# Side-chain changes in a minibinder against an acyl-CoA thioesterase

Target, an acyl-CoA thioesterase from Hyphomicrobiales: MSQNQFVPPDGAFTRTVPIRFSHCDPAGVVYFPHYFDMFNGLIEDWYTEQLGVNYSKLIISDRHGFPYVHIETDFKMPSRMGEHLDLTLLLTRIGRSSLSVVIVGHLGGVERLRARLVTAMTSLETQRAIELPQALRQKFEDYLRRTGPAQS

Starting minibinder, 94 residues: GRRRLIASETVRVRDADDDDDNEGDVQILIFDDDDNLKISLADWFPFVVSVKISPVDDDEILIEIDVRNRNGKLLATVKIIVPRPPDFVVADDD

A model of the two together, with the target as the first chain:
Amino acid sequence: MSQNQFVPPDGAFTRTVPIRFSHCDPAGVVYFPHYFDMFNGLIEDWYTEQLGVNYSKLIISDRHGFPYVHIETDFKMPSRMGEHLDLTLLLTRIGRSSLSVVIVGHLGGVERLRARLVTAMTSLETQRAIELPQALRQKFEDYLRRTGPAQS
Amino acid sequence: GRRRLIASETVRVRDADDDDDNEGDVQILIFDDDDNLKISLADWFPFVVSVKISPVDDDEILIEIDVRNRNGKLLATVKIIVPRPPDFVVADDD
């Protein structure tokens, strides 16, 4: 079973999600749609805590969105009530307007899920893609350099 | 809020080549929950399920769900086309 091992790279942004009753179906297993809410929260926390970017200001004041253009997730093991799932965010690519993100859910050194997500920075006023501002691009590049490219 | 079922699929899978000879009925529900797309998967363990969402055109997205054993062998695929929810966009990021 060694093929599902995962150790976050040094410097990687990792947050622990306690699996609560409210996350679960009656069998005590995470109700599947809540994983996507966890991914959204992790990304927002990453912007705020790791990059020092005020995420709500970007949307409310600057009128920029980060909608998904691609989602692909492998679900390998369920998570159950009472467990503490670690989510690690890594980058694979920084495009002109897009950011390609990997989220690895793991516990006890075992990968339970892997999400491959692509977001595109978009004007909420015109609904068109916007080139990533240089200041933001630099923060993405610094993170990618520190953590290394994610395994796909 | 309003919840509306878009699709309901049951995918029967069997991996006779695995030592455990695993078998099951993977349940897939897709519903609109106040203009948010929700995909619910149940009874998929011990299989590995891959969910891929990609645009088809301005109005629709494709949801592809692959069920594999632990060795990566593809056992089943389900493809479902649904209306594009507001939080997905088509972007050209070349």

The site centres on a target strand running from Tyr68 to Phe75, with Phe32 and Pro33 on a nearby helix. The binder's fourth strand pairs with this strand through the backbones of Val49, Val51 and Ile53. Binder Trp44 and Phe45 rest against the target loop containing Met77 and Pro78, while the binder's C-terminal tail runs past target Tyr68 toward Arg93 and Ser98.

All structures and effects described here are model-based predictions, and none has been tested experimentally. Each variant is compared with the current lead, initially the starting design.

## V49F

Provided V49F is present, the binder's hold on the target is predicted to loosen. Binder Val49, in the fourth strand, makes a backbone hydrogen bond with target Phe75. With phenylalanine here, the complex has no reliable modelled arrangement, so new contacts cannot be assigned. The larger ring may be hard to accommodate where the strands meet. Val49 stays.

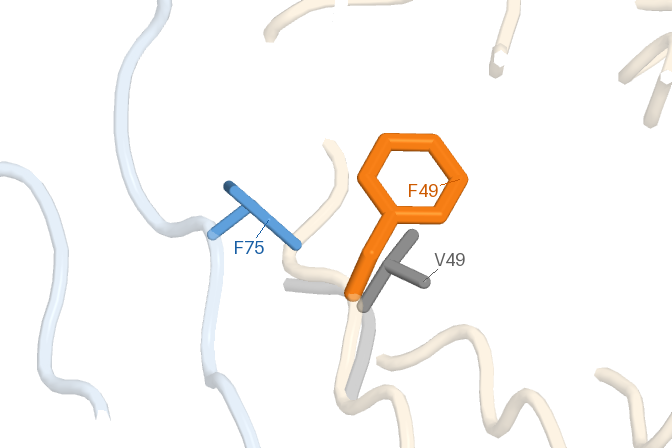
V49F beside target Phe75, with the old side chain in gray, the new one in orange and target residues in blue. Each close-up shows one of several predicted models, with close polar atoms joined by dashes; the text counts only contacts that most of the models share.

## D87Q

After D87Q, the binder is predicted to hold the target far more tightly than the current lead does. Asp87, in the binder's tail, only grazes target Pro67 and Tyr68, whereas Gln87 forms a backbone hydrogen bond with Tyr68. Binder Arg70 gains a hydrogen bond to the backbone of target Lys76, although binder Asp93 loses hydrogen bonds to target Ser97 and Ser98.

Since the new bond at position 87 uses the main chain, the side chain probably acts indirectly: removing its charge may let the tail settle against the target strand. This variant becomes the current lead.

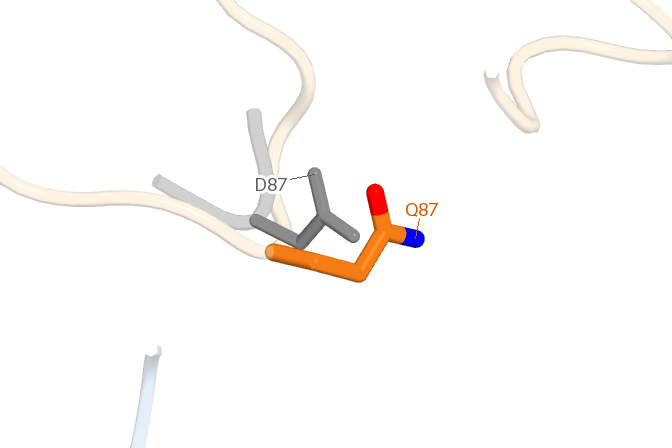
D87Q, with no target residue near enough to be drawn.

## Q27P

For the Q27P variant, we expect binding to be much weaker than the current lead's. Gln27 lies in the binder's second strand and has no persistent target contact, yet the proline variant cannot be placed on the target with confidence. Proline lacks a backbone NH and restricts the chain's geometry, so damage to the binder's own sheet is a plausible cause. The change is discarded.

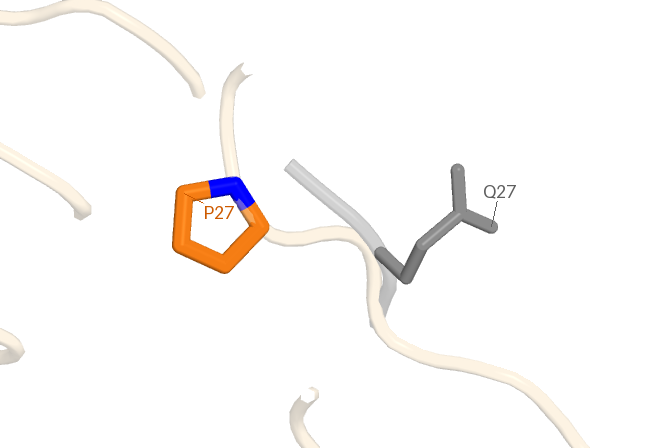
Q27P, with the variant overlaid on the earlier design's pose and no target residue within drawing range.

## P55S

The predicted affinity of P55S shows no real departure from the current lead. Pro55, in the binder's fourth strand, brushes target Val69, and Ser55 makes no lasting contact. Neither that marginal contact nor the rigidity of the ring appears to contribute much. The lead keeps Pro55.

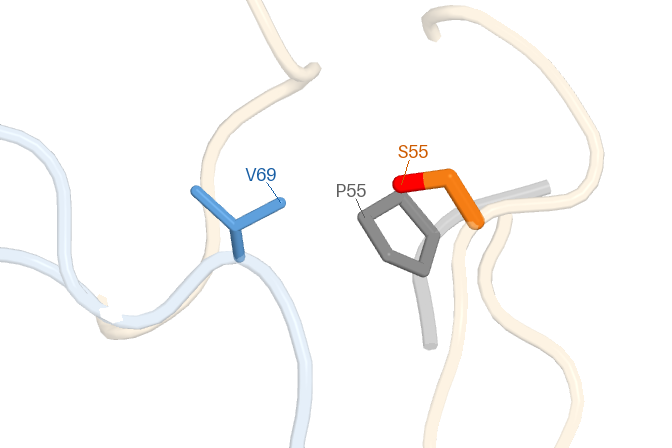
P55S near target Val69.

## F45P

In silico, F45P should lower affinity for the target sharply. Binder Phe45 sits in a loop and lies against target Met77 and Pro78, while Pro45 reaches only Pro78. Binder Arg70 also loses its bond to target Lys76, and binder Asp94 loses the hydrogen bonds it makes in the lead to target Arg96 and Ser98. An aromatic ring suits this nonpolar patch, and proline probably both covers less of it and distorts the loop. Phe45 is retained.

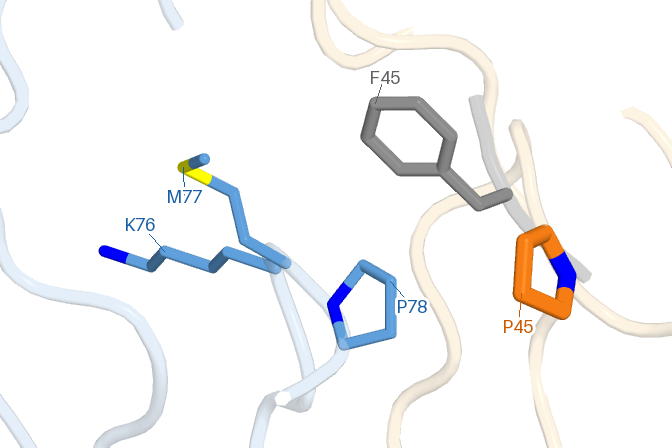
F45P beside target Lys76, Met77 and Pro78.

## Q87K

With Q87K present, the binder's hold is expected to loosen greatly. Binder Lys87 has no sustained target contact, so this position's backbone bond to target Tyr68 is gone, and the binder shifts. Its Ala91 now pairs with Tyr68 and its Val90 meets target Ile71. However, binder Leu41 leaves target Phe32, binder Phe88 leaves Tyr68, and binder Arg70 releases target Lys76.

Neither aspartate nor lysine supports the backbone bond at position 87, which suggests that a charge of either sign is unwelcome. Gln87 stays.

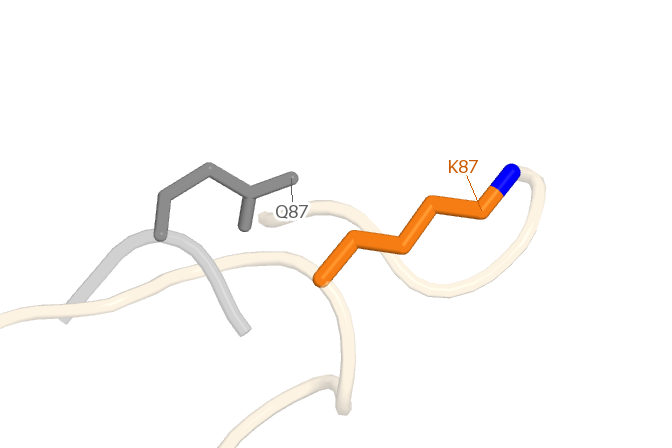
Q87K, with the old binder overlaid on the new pose and no target residue close enough to appear.

## Q87F

After Q87F, the modelled binder holds the target more loosely than the current lead does. Phe87 keeps the backbone bond to target Tyr68 and adds packing against target Phe36 and Ile71, while binder Phe88 gains contact with target His70. Farther along the tail, binder Asp94 loses its salt bridge with target Arg93 and its hydrogen bonds to Arg96 and Ser98.

An uncharged residue again permits the backbone pairing, but seating the ring may pull the end of the tail away from its polar partners. The lead is unchanged.

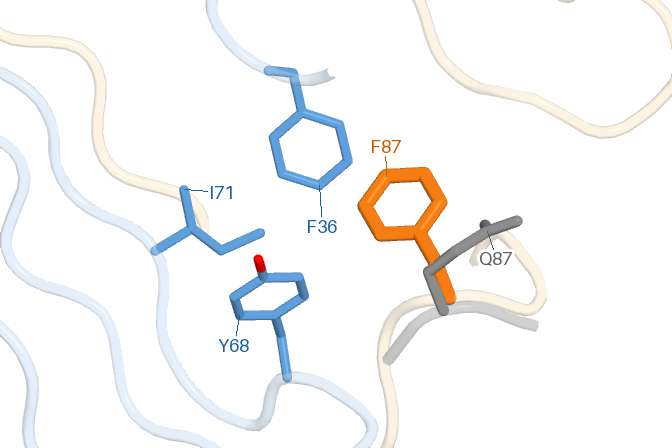
Q87F among target Phe36, Tyr68 and Ile71.

## V51T

For the V51T variant, binding is predicted to be far weaker than the current lead's. Val51, in the binder's fourth strand, forms a backbone hydrogen bond with target Thr73 and nestles against target Phe32 and Phe75. Thr51 preserves the bond but loses the contact with both rings, although binder Phe31 now touches target Pro33.

Threonine has nearly the shape of valine, with a hydroxyl in place of a methyl group. The likely cost is therefore placing a polar group against an aromatic, water-excluding patch. Val51 is kept.

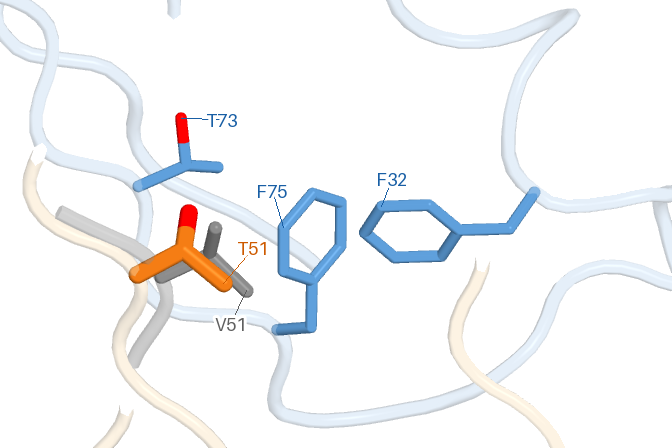
V51T with target Phe32, Thr73 and Phe75.

## R70Y

The computed affinity of R70Y marks a decline from the current lead. Arg70, in a binder loop, hydrogen-bonds to the backbone of target Lys76, whereas Tyr70 merely skims target Gln3. Arginine's long, flexible side chain is well suited to donating a bond to a backbone carbonyl, and the stiffer tyrosine probably cannot take up the same position. Arg70 remains.

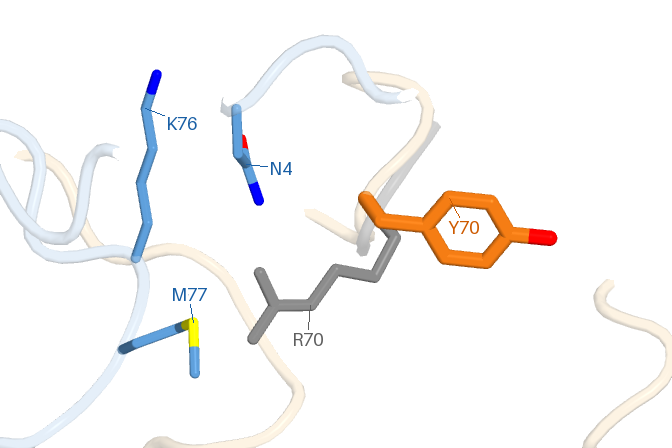
R70Y near target Asn4, Lys76 and Met77.

## S50T

In silico, S50T should raise affinity for the target. Ser50, in the binder's fourth strand, hydrogen-bonds to target Asp74. Thr50 keeps that bond and adds packing against target Glu72. Threonine retains a hydroxyl, supplies an extra methyl group and generally favors strand conformations, all of which may help here. In contrast to position 51, this position has an acidic partner that suits a polar side chain. The D87Q/S50T design becomes the current lead.

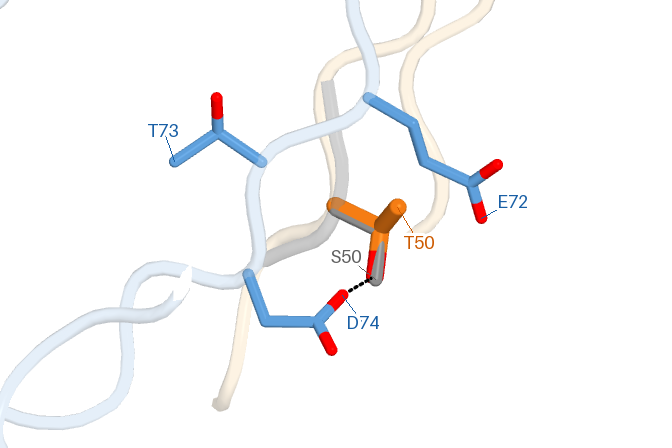
S50T alongside target Glu72, Thr73 and Asp74.

## F88L

Provided F88L is present, the binder's predicted hold loosens markedly. Phe88, in the binder's tail, lies against target Tyr68 and Ile71. Leu88 touches the same residues, and binder Ile39 gains contact with target Phe32, so the contacts alone do not explain the result. A broad, flat ring may fit this surface better than a smaller, branched side chain. Phe88 is retained.

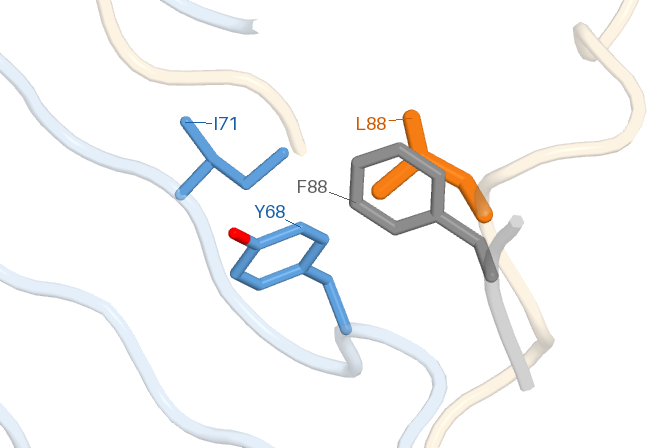
F88L against target Tyr68 and Ile71.

## S40D

After S40D, the binder is expected to hold the target more tightly than the current lead does. Ser40, in the binder's third strand, rests on target Pro33, and Asp40 extends that contact to target Tyr31. Binder Trp44 also gains packing against target Phe32. No salt bridge to the new carboxylate appears, so the benefit may come from a closer fit around the start of the target helix. S40D joins D87Q/S50T in the current lead.

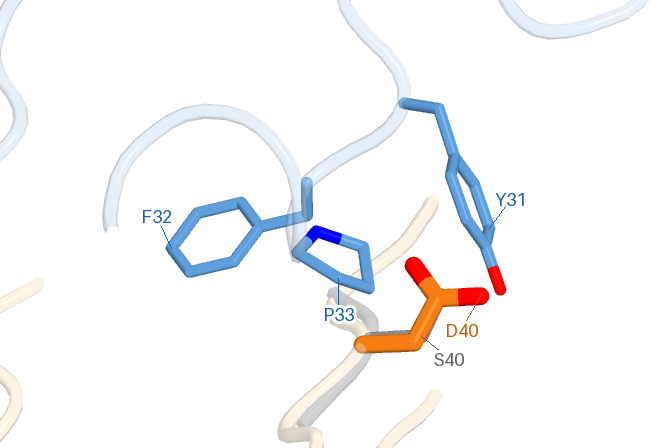
S40D next to target Tyr31, Phe32 and Pro33.

## I39V

For the I39V variant, we expect binding to be on par with the current lead's. Ile39, in the binder's third strand, is only loosely in touch with target Phe32 and Pro33. Val39 is similarly peripheral, brushing these residues and Phe36, while binder Ile53 loses its packing against target Ile71. Both side chains are branched, nonpolar and strand-favoring, which may explain their equivalence. The lead keeps Ile39.

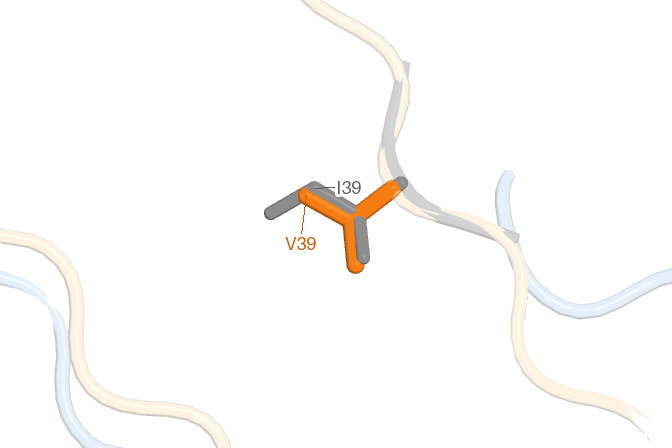
I39V, with no target residue sufficiently near to be shown.

## S54D

The modelled affinity of S54D is essentially that of the current lead. Ser54, in the binder's fourth strand, hydrogen-bonds to target His70, and Asp54 does the same. Binder Pro55 gains packing against target Val69, while binder Thr50 loses its contact with target Glu72. Either small polar residue seems an adequate partner for the histidine. The change is not carried forward.

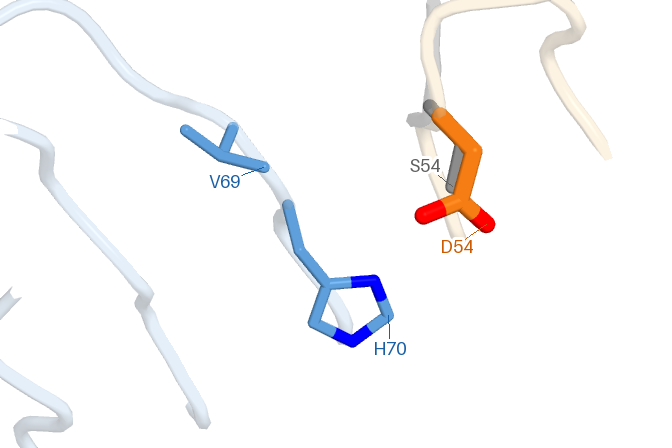
S54D near target Val69 and His70.

## A91M

In silico, A91M should leave affinity about the same. In the lead, Ala91 of the binder's tail makes only glancing contact with target Val69. The longer Met91 settles against Val69 and target Ser98, but binder Ser54 loses its hydrogen bond to target His70. The gain and loss may offset each other, or the added contact may simply be worth little. Ala91 stays.

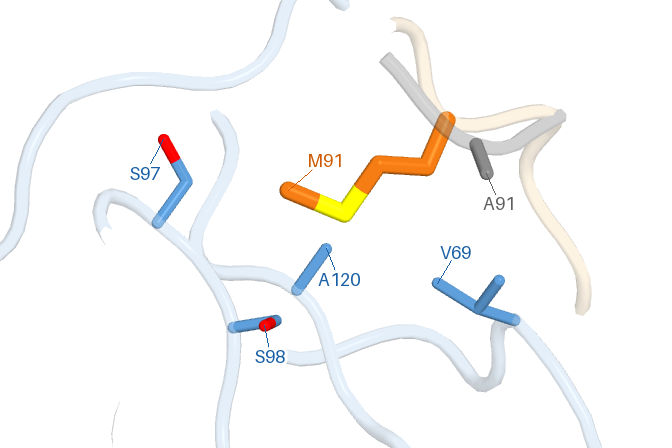
A91M with target Val69, Ser97, Ser98 and Ala120.

## I39P

With I39P present, the binder's hold is predicted to loosen severely. The binder adopts a different pose, in which Pro39 just reaches target Asp25, whereas Ile39 lies near target Phe32 and Pro33. Since valine is tolerated here, the backbone is the likelier problem: proline may disrupt the third strand, which also presents binder Lys38, Asp40 and Leu41 to the target. The change is discarded.

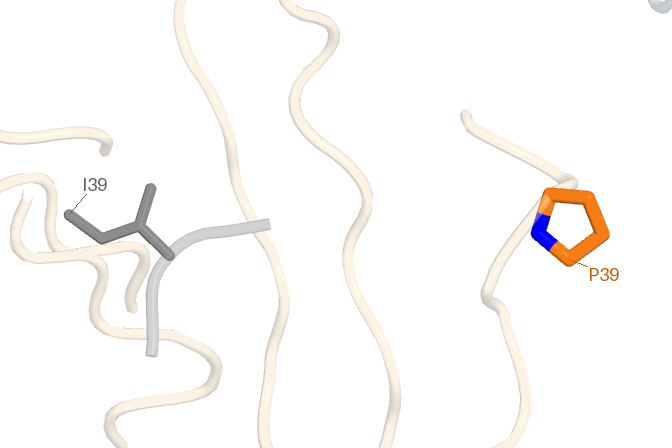
I39P, with the old binder overlaid on the new pose and no target residue near enough to draw.

## Final design

The best design overall carries S40D/S50T/D87Q. It is predicted to bind far better than the starting design, with a confidently modelled interface.

Final sequence: GRRRLIASETVRVRDADDDDDNEGDVQILIFDDDDNLKIDLADWFPFVVTVKISPVDDDEILIEIDVRNRNGKLLATVKIIVPRPPQFVVADDD

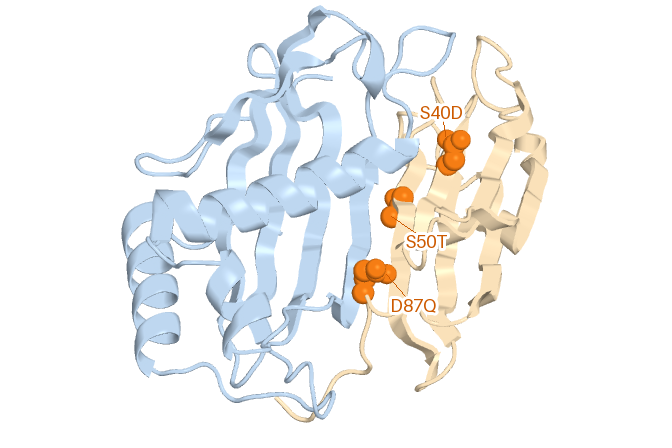
The whole final complex, with the target in pale blue, the binder in pale orange and the side chains that differ from the start as orange spheres.

## What the target wants from a binder

The predictions favor a binder strand paired with target Ile71 to Phe75 through the backbones of positions 49, 51 and 53. Along it, they favor valine over phenylalanine at 49, a nonpolar valine at 51 against target Phe32 and Phe75, and threonine at 50, facing target Glu72 and Asp74.

Around this strand, the favored binder residues are Phe45 on target Met77 and Pro78, Arg70 bonding to the backbone of target Lys76, and Asp40 beside target Tyr31 and Pro33. Binder Trp44 also packs broadly here, though it is never varied. In the tail, the models prefer neutral, polar Gln87, whose backbone pairs with target Tyr68, and aromatic Phe88 against Tyr68 and Ile71, with Asp94 reaching target Arg93 and Ser98.

Binder positions 39, 54, 55 and 91 tolerate valine, aspartate, serine and methionine, respectively, without predicted gain. The predictions disfavor proline at 27, 39 or 45, a hydroxyl at 51, tyrosine at 70, leucine at 88, and a charged or bulky aromatic residue at 87.